MEKKIKVLKCVRCDKHYLPPVNTCSNCEEIFREFSEEEVEGTGKIYSFTVVRVPSKHYKDLAPYLLAIIELEKGLRLIGRVICDDFSKVQIDQPVRLVSSKDRMHSFALIK and MEELKKEALKFFEKYFKKHGKEAREKFAEFYPEAAELVGKFEFSHEEVLEMRANTSSPEAVALAAAMFMVLIEKDPEKARKALKKFEKNQ give the two chains below. The first is the target, the ChsH2 C-terminal OB-fold domain-containing protein from Candidatus Schekmanbacteria; the second is the starting design, a 90-residue minibinder built from helices joined by loops.

Structure prediction before any mutation:
Amino acid sequence: MEKKIKVLKCVRCDKHYLPPVNTCSNCEEIFREFSEEEVEGTGKIYSFTVVRVPSKHYKDLAPYLLAIIELEKGLRLIGRVICDDFSKVQIDQPVRLVSSKDRMHSFALIK
Amino acid sequence: MEELKKEALKFFEKYFKKHGKEAREKFAEFYPEAAELVGKFEFSHEEVLEMRANTSSPEAVALAAAMFMVLIEKDPEKARKALKKFEKNQ
């Protein structure tokens, strides 16, 4: 089963946001009404970098990639990519969400 | 320029208190990587602020903060507008 990511849609201009969001940044005036939606946890690597000395939260999983992932609806987030061989990782490579705990999103490569 | 960077750092610390101090410690480690990313790939000022807001990962916050500092250097007027708009919308 593919994991999904909760998103918010401004009911006025239809722009999507990753939570948290209090006010629609796309509307010219202050607007705060959103509907809840989900997007697929699949996306592609927009850019990445290697983390060799992780924070204490990630020390057992280092080294790992910290990547900007492009999801549906033009959304981008910074997430972790779990893989065994960093030399084969490329821009635009497809990924899927494998964990999303406390807005710490982790992805794996899709073959 | 330095005043805008100080305001941006306060913004990142203010909105992510649990991880903001840890992010500051990681900032120096991520600055060269952020400069490379911003130099090679297209990011808007607003987008980087949104990326910081939607993560609780200390490394991700530090990377987003470092990226925004690089963006300040590229276009300080755009950075100021984006920061003011983002603060107003929070």

Every structure here is computed, and every change in binding is judged from a structure prediction model's confidence in the interface, never from a laboratory measurement.

In the modelled complex, the binder's second helix runs beside target strand residues: Phe30 rests on the target's Val51, Glu33 on Thr49, and the Lys26 side chain hydrogen-bonds to the backbone of Val53. Nearer the middle, the binder's Phe43, Met51, Leu63 and Met67 cover a greasy patch made largely of the target's Leu66, Ile68 and Ile78. Glu59 reaches polar partners at Ser55 and Tyr64, while Lys85, Asn89 and Gln90, near the binder's C-terminus, meet a target loop around Asn22 to Ser25.

Each round tests one or more changes on the incumbent, the best design so far. The starting design is the first incumbent, and only changes predicted to improve on it are carried forward.

### Round 1: Asn89→Ser

Here Asn89→Ser is predicted to lower binding. In the incumbent, Asn89 sits on the last helix, where its backbone hydrogen-bonds to the target's Thr23 and its side chain packs against the same residue. Ser89 has no reliably modelled position. Serine is smaller, so weaker packing on Thr23 is a plausible reason. The incumbent stays.

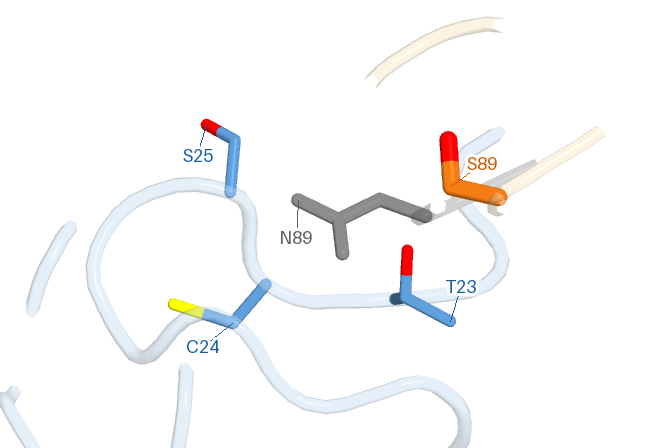
Asn89→Ser beside the target's Thr23, Cys24 and Ser25, with the old side chain in gray, the new one in orange and the target in blue. These views use one predicted model apiece and draw its polar contacts as dashes; only those that persist from model to model count as bonds in the text.

### Round 2: Gln90→Leu

Gln90→Leu appears detrimental to binding, by the model's estimate. Gln90 is at the very end of the binder, and its backbone hydrogen-bonds to the target's Asn22. Leu90 keeps no lasting contact, the modelled pose shifts, and neighbouring Asn89 loses its backbone bond to Thr23. Replacing a polar side chain with a greasy one may suit this polar edge poorly. The change is dropped.

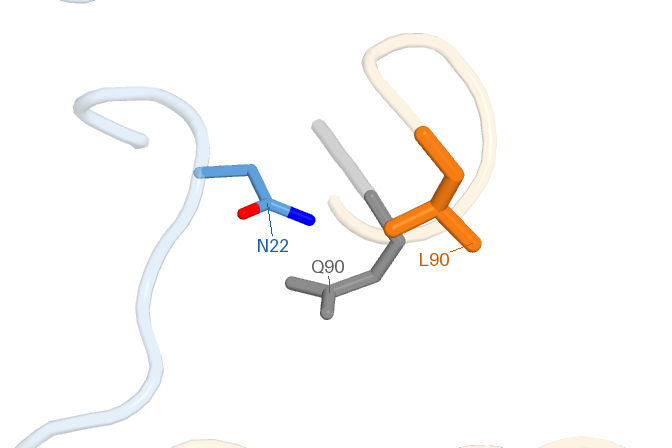
Gln90→Leu near the target's Asn22.

### Round 3: Phe41→Asp/Met51→Ala

Were the binder to take on Phe41→Asp/Met51→Ala, the predicted result would be a large loss of binding. Phe41, in a loop, packs on the target's Ser47 and Ile91; Met51, on the third helix, covers Ile68, Arg76 and Ile78. Neither replacement can be placed with confidence. Both changes remove greasy bulk, which may explain the loss, but the pair cannot show which matters more. The incumbent is unchanged.

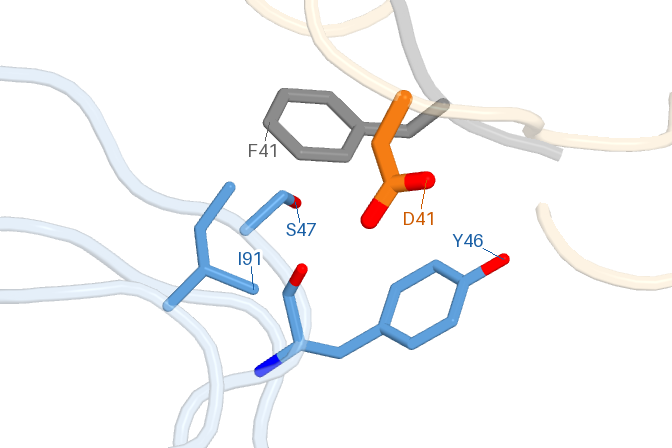
Phe41→Asp facing the target's Tyr46, Ser47 and Ile91.

### Round 4: Glu42→Tyr/Lys85→Glu

Per the model, Glu42→Tyr/Lys85→Glu probably impairs recognition of the target, and severely. Glu42 uses its backbone to hydrogen-bond to the target's Tyr46. The Lys85 side chain bonds to the backbone of Ser25 and packs on that residue. The model settles on no dependable arrangement for either new side chain. Reversing the charge at 85 could disturb its contact, though the share due to each change is unknown. Neither is kept.

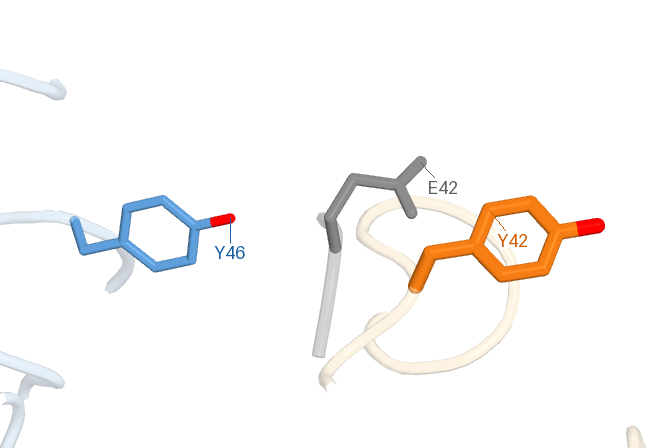
Glu42→Tyr near the target's Tyr46, with the variant laid onto the earlier design's pose.

### Round 5: Lys26→Gln/Glu42→Val

Binding with Lys26→Gln/Glu42→Val is predicted to worsen greatly. On the second helix, the Lys26 side chain hydrogen-bonds to the backbone of the target's Val53; Glu42 again contributes its backbone bond to Tyr46. The new contacts are too uncertain to read. Glutamine is shorter than lysine and uncharged, so it may hold the Val53 contact less well. Valine's part cannot be separated out, and the incumbent remains.

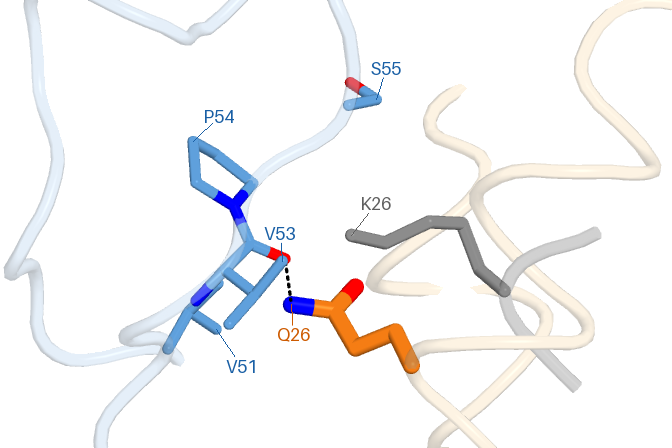
Lys26→Gln among the target's Val51, Val53, Pro54 and Ser55.

### Round 6: Lys26→Glu/Asn89→His

Taken together, Lys26→Glu/Asn89→His may well bind the target far less tightly than the incumbent, the model suggests. Lys26 bonds to the backbone of the target's Val53, and Asn89 meets Thr23 at the other end of the interface. Neither new side chain has a trustworthy position. Glu26 carries the opposite charge to lysine, a possible cause of trouble, but the histidine changes at the same time. Both are set aside.

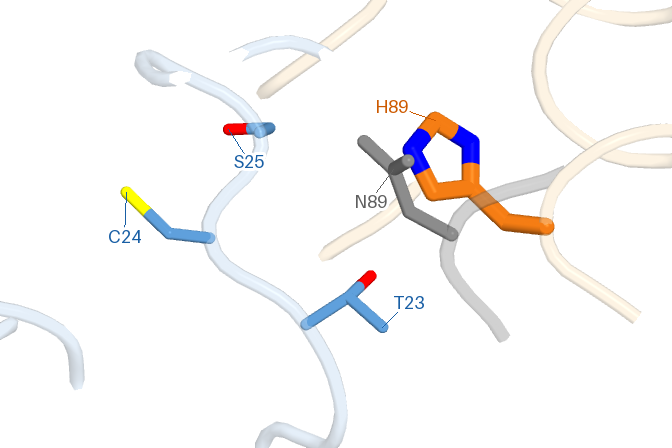
Asn89→His beside the target's Thr23, Cys24 and Ser25.

### Round 7: Ser56→Trp/Ser57→Phe

Here Ser56→Trp/Ser57→Phe is predicted to lower binding by a wide margin. These neighbours lie in the loop before the fourth helix. The Ser56 side chain hydrogen-bonds to the backbone of the target's Asp102, while Ser57 bonds to Tyr58 and packs on Met104. With the two aromatic rings in place, the contacts can no longer be assigned reliably. Their size may be the difficulty where two small side chains fit. The serines stay.

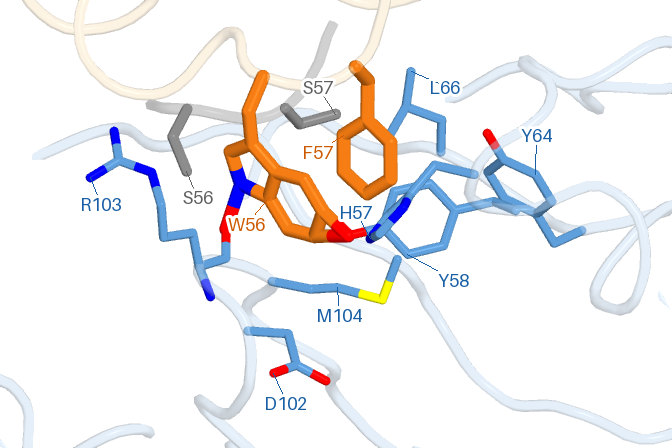
Ser56→Trp and Ser57→Phe amid the target's His57, Tyr58, Tyr64, Leu66, Asp102, Arg103 and Met104.

### Round 8: Glu29→Ala/Phe41→Leu

Glu29→Ala/Phe41→Leu appears strongly detrimental to binding in the prediction. Glu29, on the second helix, only grazes the target's Val53, whereas Phe41 packs on Ser47 and Ile91. No firm placement emerges for Ala29 or Leu41. Leucine is still greasy but lacks the aromatic ring, so poorer packing is possible. The alanine may matter too. The incumbent carries on.

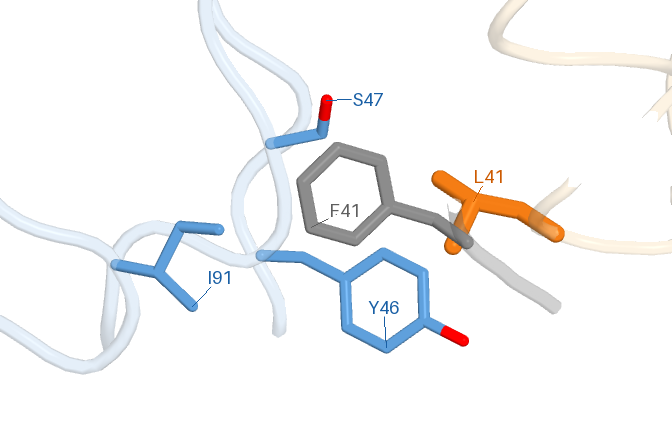
Phe41→Leu facing the target's Tyr46, Ser47 and Ile91.

### Round 9: Glu22→Gln/Glu50→Leu

Were the binder to take on Glu22→Gln/Glu50→Leu, the model expects a large loss of binding. Glu22 makes slight contact with the target's Ser55 from the second helix. Glu50, on the third, hydrogen-bonds to Ser25. The replacements leave no interpretable contacts. Leucine's side chain cannot form that hydrogen bond, a likely contributor, although Gln22 also removes a charge. Neither change advances.

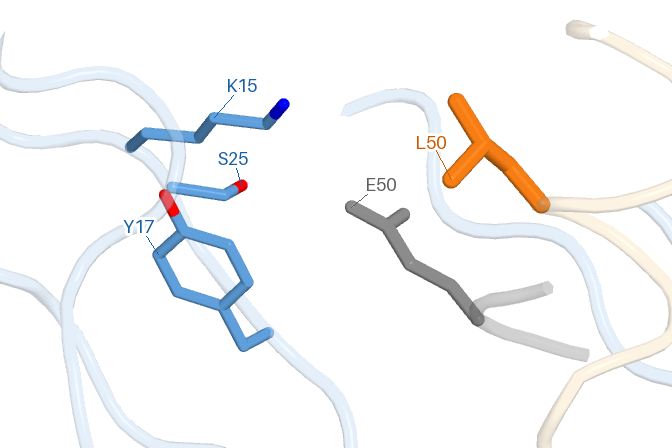
Glu50→Leu near the target's Lys15, Tyr17 and Ser25, with the variant laid onto the earlier design's pose.

### Round 10: Glu29→Lys

Per the model, Glu29→Lys probably impairs recognition of the target, with a large effect. This single change returns to the residue that lightly touches the target's Val53. Lys29 has no position worth trusting. The charge is reversed, but so slight a starting contact does not explain so large a drop. Glu29 is retained.

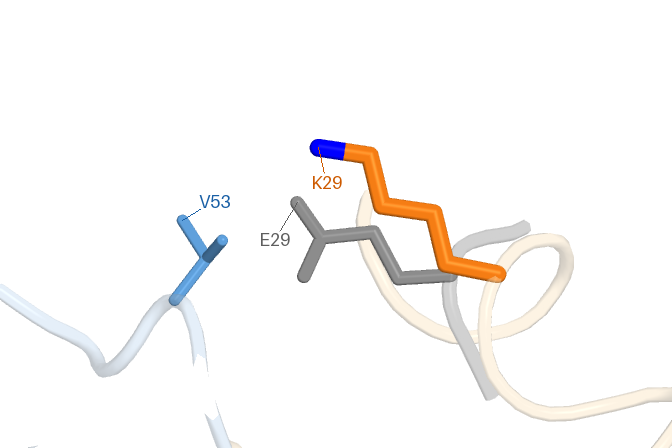
Glu29→Lys near the target's Val53.

### Round 11: Glu59→Met

Binding with Glu59→Met is predicted to worsen greatly. At the fourth helix, the Glu59 side chain hydrogen-bonds to Ser55, including its backbone, and to Tyr64, and also packs on Tyr58, all on the target. Met59 cannot be placed convincingly. Methionine is similar in length but uncharged and unable to replace those hydrogen bonds, which probably accounts for much of the loss. The incumbent keeps Glu59.

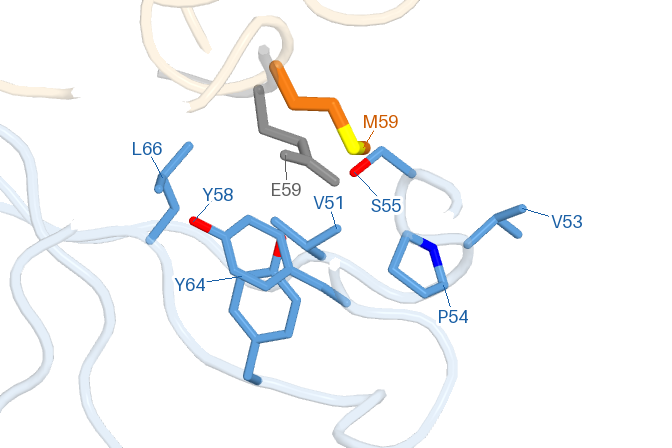
Glu59→Met among the target's Val51, Val53, Pro54, Ser55, Tyr58, Tyr64 and Leu66, with the variant laid onto the earlier design's pose.

### Round 12: Leu37→Lys

Taken alone, the Leu37→Lys variant may well bind the target far less tightly than the incumbent, by prediction. Leu37 lies on the second helix, in light contact with the target's Ser47 and Phe48. Lys37 gives no clear contact pattern. Putting a charge where a greasy side chain sits beside Phe48 may be unfavourable. Leucine remains.

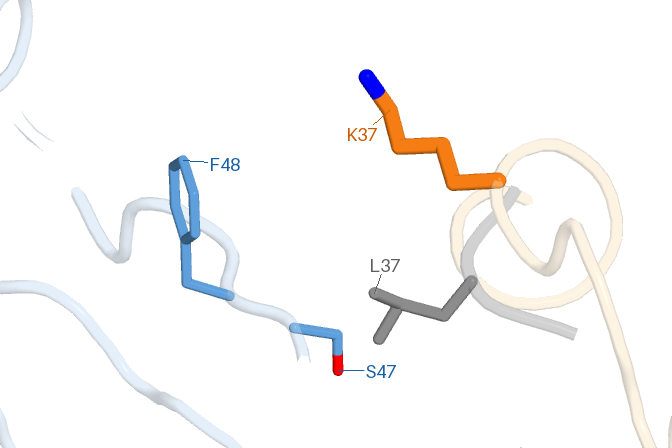
Leu37→Lys beside the target's Ser47 and Phe48, with the variant laid onto the earlier design's pose.

### Round 13: Glu29→Trp

Here Glu29→Trp is predicted to lower binding substantially. The same glutamate, with its faint contact to the target's Val53, now gives way to a large aromatic residue. The model cannot say with assurance where the ring goes. Its bulk may be a problem, but the contacts themselves do not account for the result. Glu29 stays.

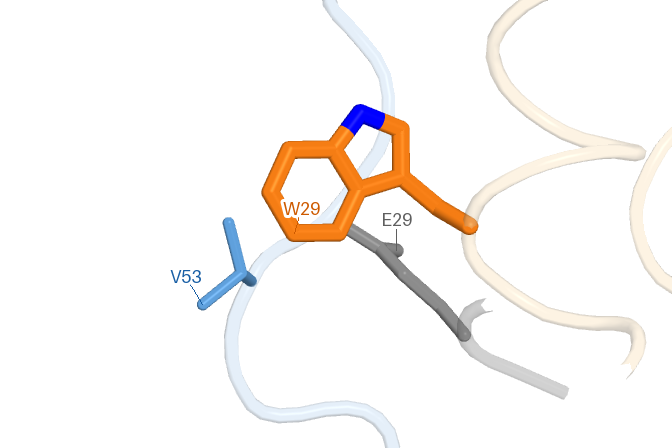
Glu29→Trp near the target's Val53, with the variant laid onto the earlier design's pose.

### Round 14: Phe43→Ala/Glu50→Asp

Phe43→Ala/Glu50→Asp appears highly detrimental to binding, as modelled. Phe43 packs on the target's Tyr46 and Ile68, and Glu50 hydrogen-bonds to Ser25. Both new residues lack a dependable placement. Alanine gives up the aromatic ring and most of its packing surface, a plausible cause; aspartate keeps the charge but is shorter. Their effects remain entangled, and the incumbent stands.

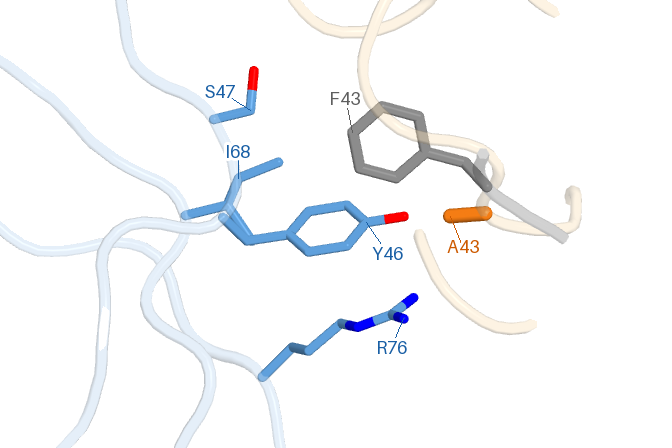
Phe43→Ala near the target's Tyr46, Ser47, Ile68 and Arg76.

### Round 15: Glu59→Asp

Were the binder to take on Glu59→Asp, the predicted result would be an improvement in binding. Asp59 keeps the side-chain hydrogen bonds to the target's Ser55, its backbone included, and to Tyr64. It now packs on Pro54, Ser55 and Tyr64 rather than Tyr58. Aspartate preserves the negative charge in a shorter side chain, which may fit better here. Asn89's backbone bond to Thr23 disappears, yet the overall prediction is still better. Asp59 joins the incumbent.

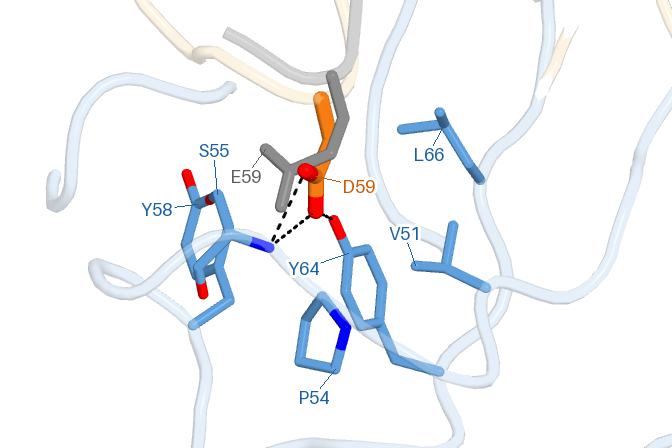
Glu59→Asp among the target's Val51, Pro54, Ser55, Tyr58, Tyr64 and Leu66.

### Round 16: Phe41→Lys/Ser56→Asp

Per the model, Phe41→Lys/Ser56→Asp probably enhances recognition of the target. In the current incumbent, Phe41 packs on the target's Tyr46, Ser47 and Ile91, and Ser56 packs on Arg103. Lys41 retains all three contacts, while Asp56 forms a salt bridge with Arg103. Elsewhere, Leu37 packs more fully on Ser47 and Phe48, and Glu50 hydrogen-bonds to Ser25. Opposite charges at 56 and Arg103 offer one likely reason, but the two changes are not tested apart. Both are carried forward.

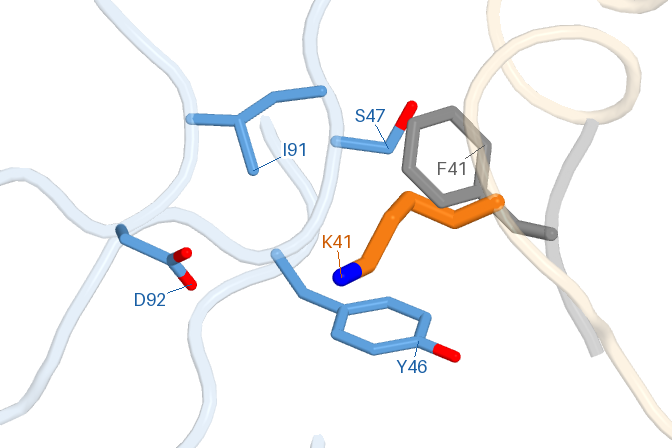
Phe41→Lys near the target's Tyr46, Ser47, Ile91 and Asp92.

### Round 17: Lys41→Arg/Ala53→Leu

Binding with Lys41→Arg/Ala53→Leu is predicted to improve. Arg41 keeps the packing on the target's Tyr46, Ser47 and Ile91, and its side chain adds a hydrogen bond to the backbone of Tyr46 and a salt bridge with Asp92. Leu53 has only a faint contact with Pro20, much as Ala53 had with Pro19 and Pro20. Asn54 gains a side-chain bond to the backbone of Leu18. There are costs: Thr55 loses its bond to Arg103's backbone, Asp56 its salt bridge with Arg103, and Asp59 its packing on Tyr64. Arginine's charge pairing with Asp92 may help outweigh them, though Leu53 could also contribute. Both changes are kept.

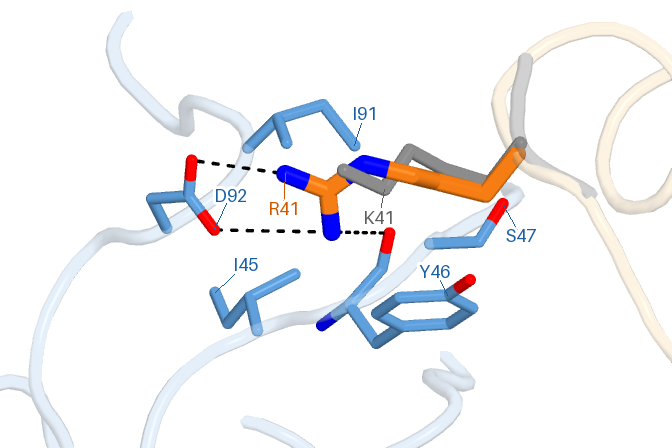
Lys41→Arg near the target's Ile45, Tyr46, Ser47, Ile91 and Asp92.

### The final design

The incumbent after this round is the overall best, and the model ranks it far above the starting design. It carries Phe41→Arg, Ala53→Leu, Ser56→Asp and Glu59→Asp.

Final design: MEELKKEALKFFEKYFKKHGKEAREKFAEFYPEAAELVGKREFSHEEVLEMRLNTDSPDAVALAAAMFMVLIEKDPEKARKALKKFEKNQ

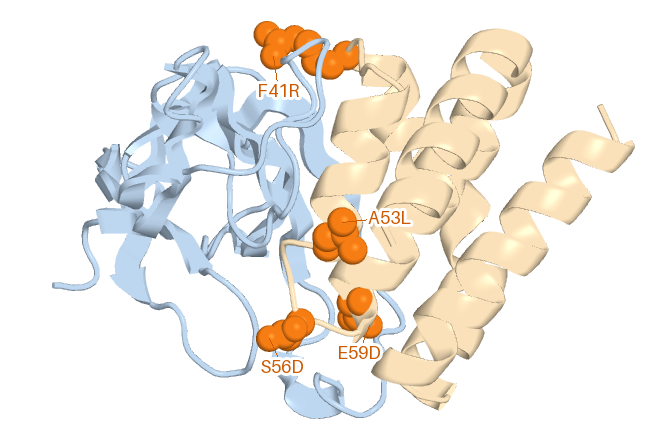
The whole final complex, with the target in pale blue, the binder in pale orange and the side chains that differ from the starting design as orange spheres.

### What this target wants from a binder

The predictions favor a greasy centre ringed by well-placed polar and charged contacts. Phe43, Met51, Leu63 and Met67 cover the target's Leu66, Ile68 and Ile78. Trimming Phe43 or Met51 to alanine accompanies large predicted losses, though always alongside another change. Leu37 should stay greasy: lysine there fails on its own.

Position 59 gives the clearest lesson, because each change is tested alone. It needs a negatively charged side chain that can bond to Ser55 and Tyr64; aspartate is favored over glutamate, and methionine is strongly disfavored. Position 41 seems to want a long, positively charged side chain that also packs on Tyr46, Ser47 and Ile91, with arginine able to reach Asp92. Aspartate and leucine do poorly there, but every change at 41 has a partner. Aspartate at 56 sits in a favored design near Arg103, whereas the tryptophan tried there, together with phenylalanine at 57, does badly.

Lysine at 26 and 85 bonds to target backbone, and the replacements tried fare poorly, again only in company. Glu29 is best left alone: lysine and tryptophan both fail there singly, for reasons the contacts do not reveal. At the C-terminal end, Asn89→Ser and Gln90→Leu are each disfavored, even though the final model no longer relies on contacts from either residue. The main things to avoid are lost greasy bulk at the centre, reversed charges at the rim, and large rings in the tight loop at 56 and 57.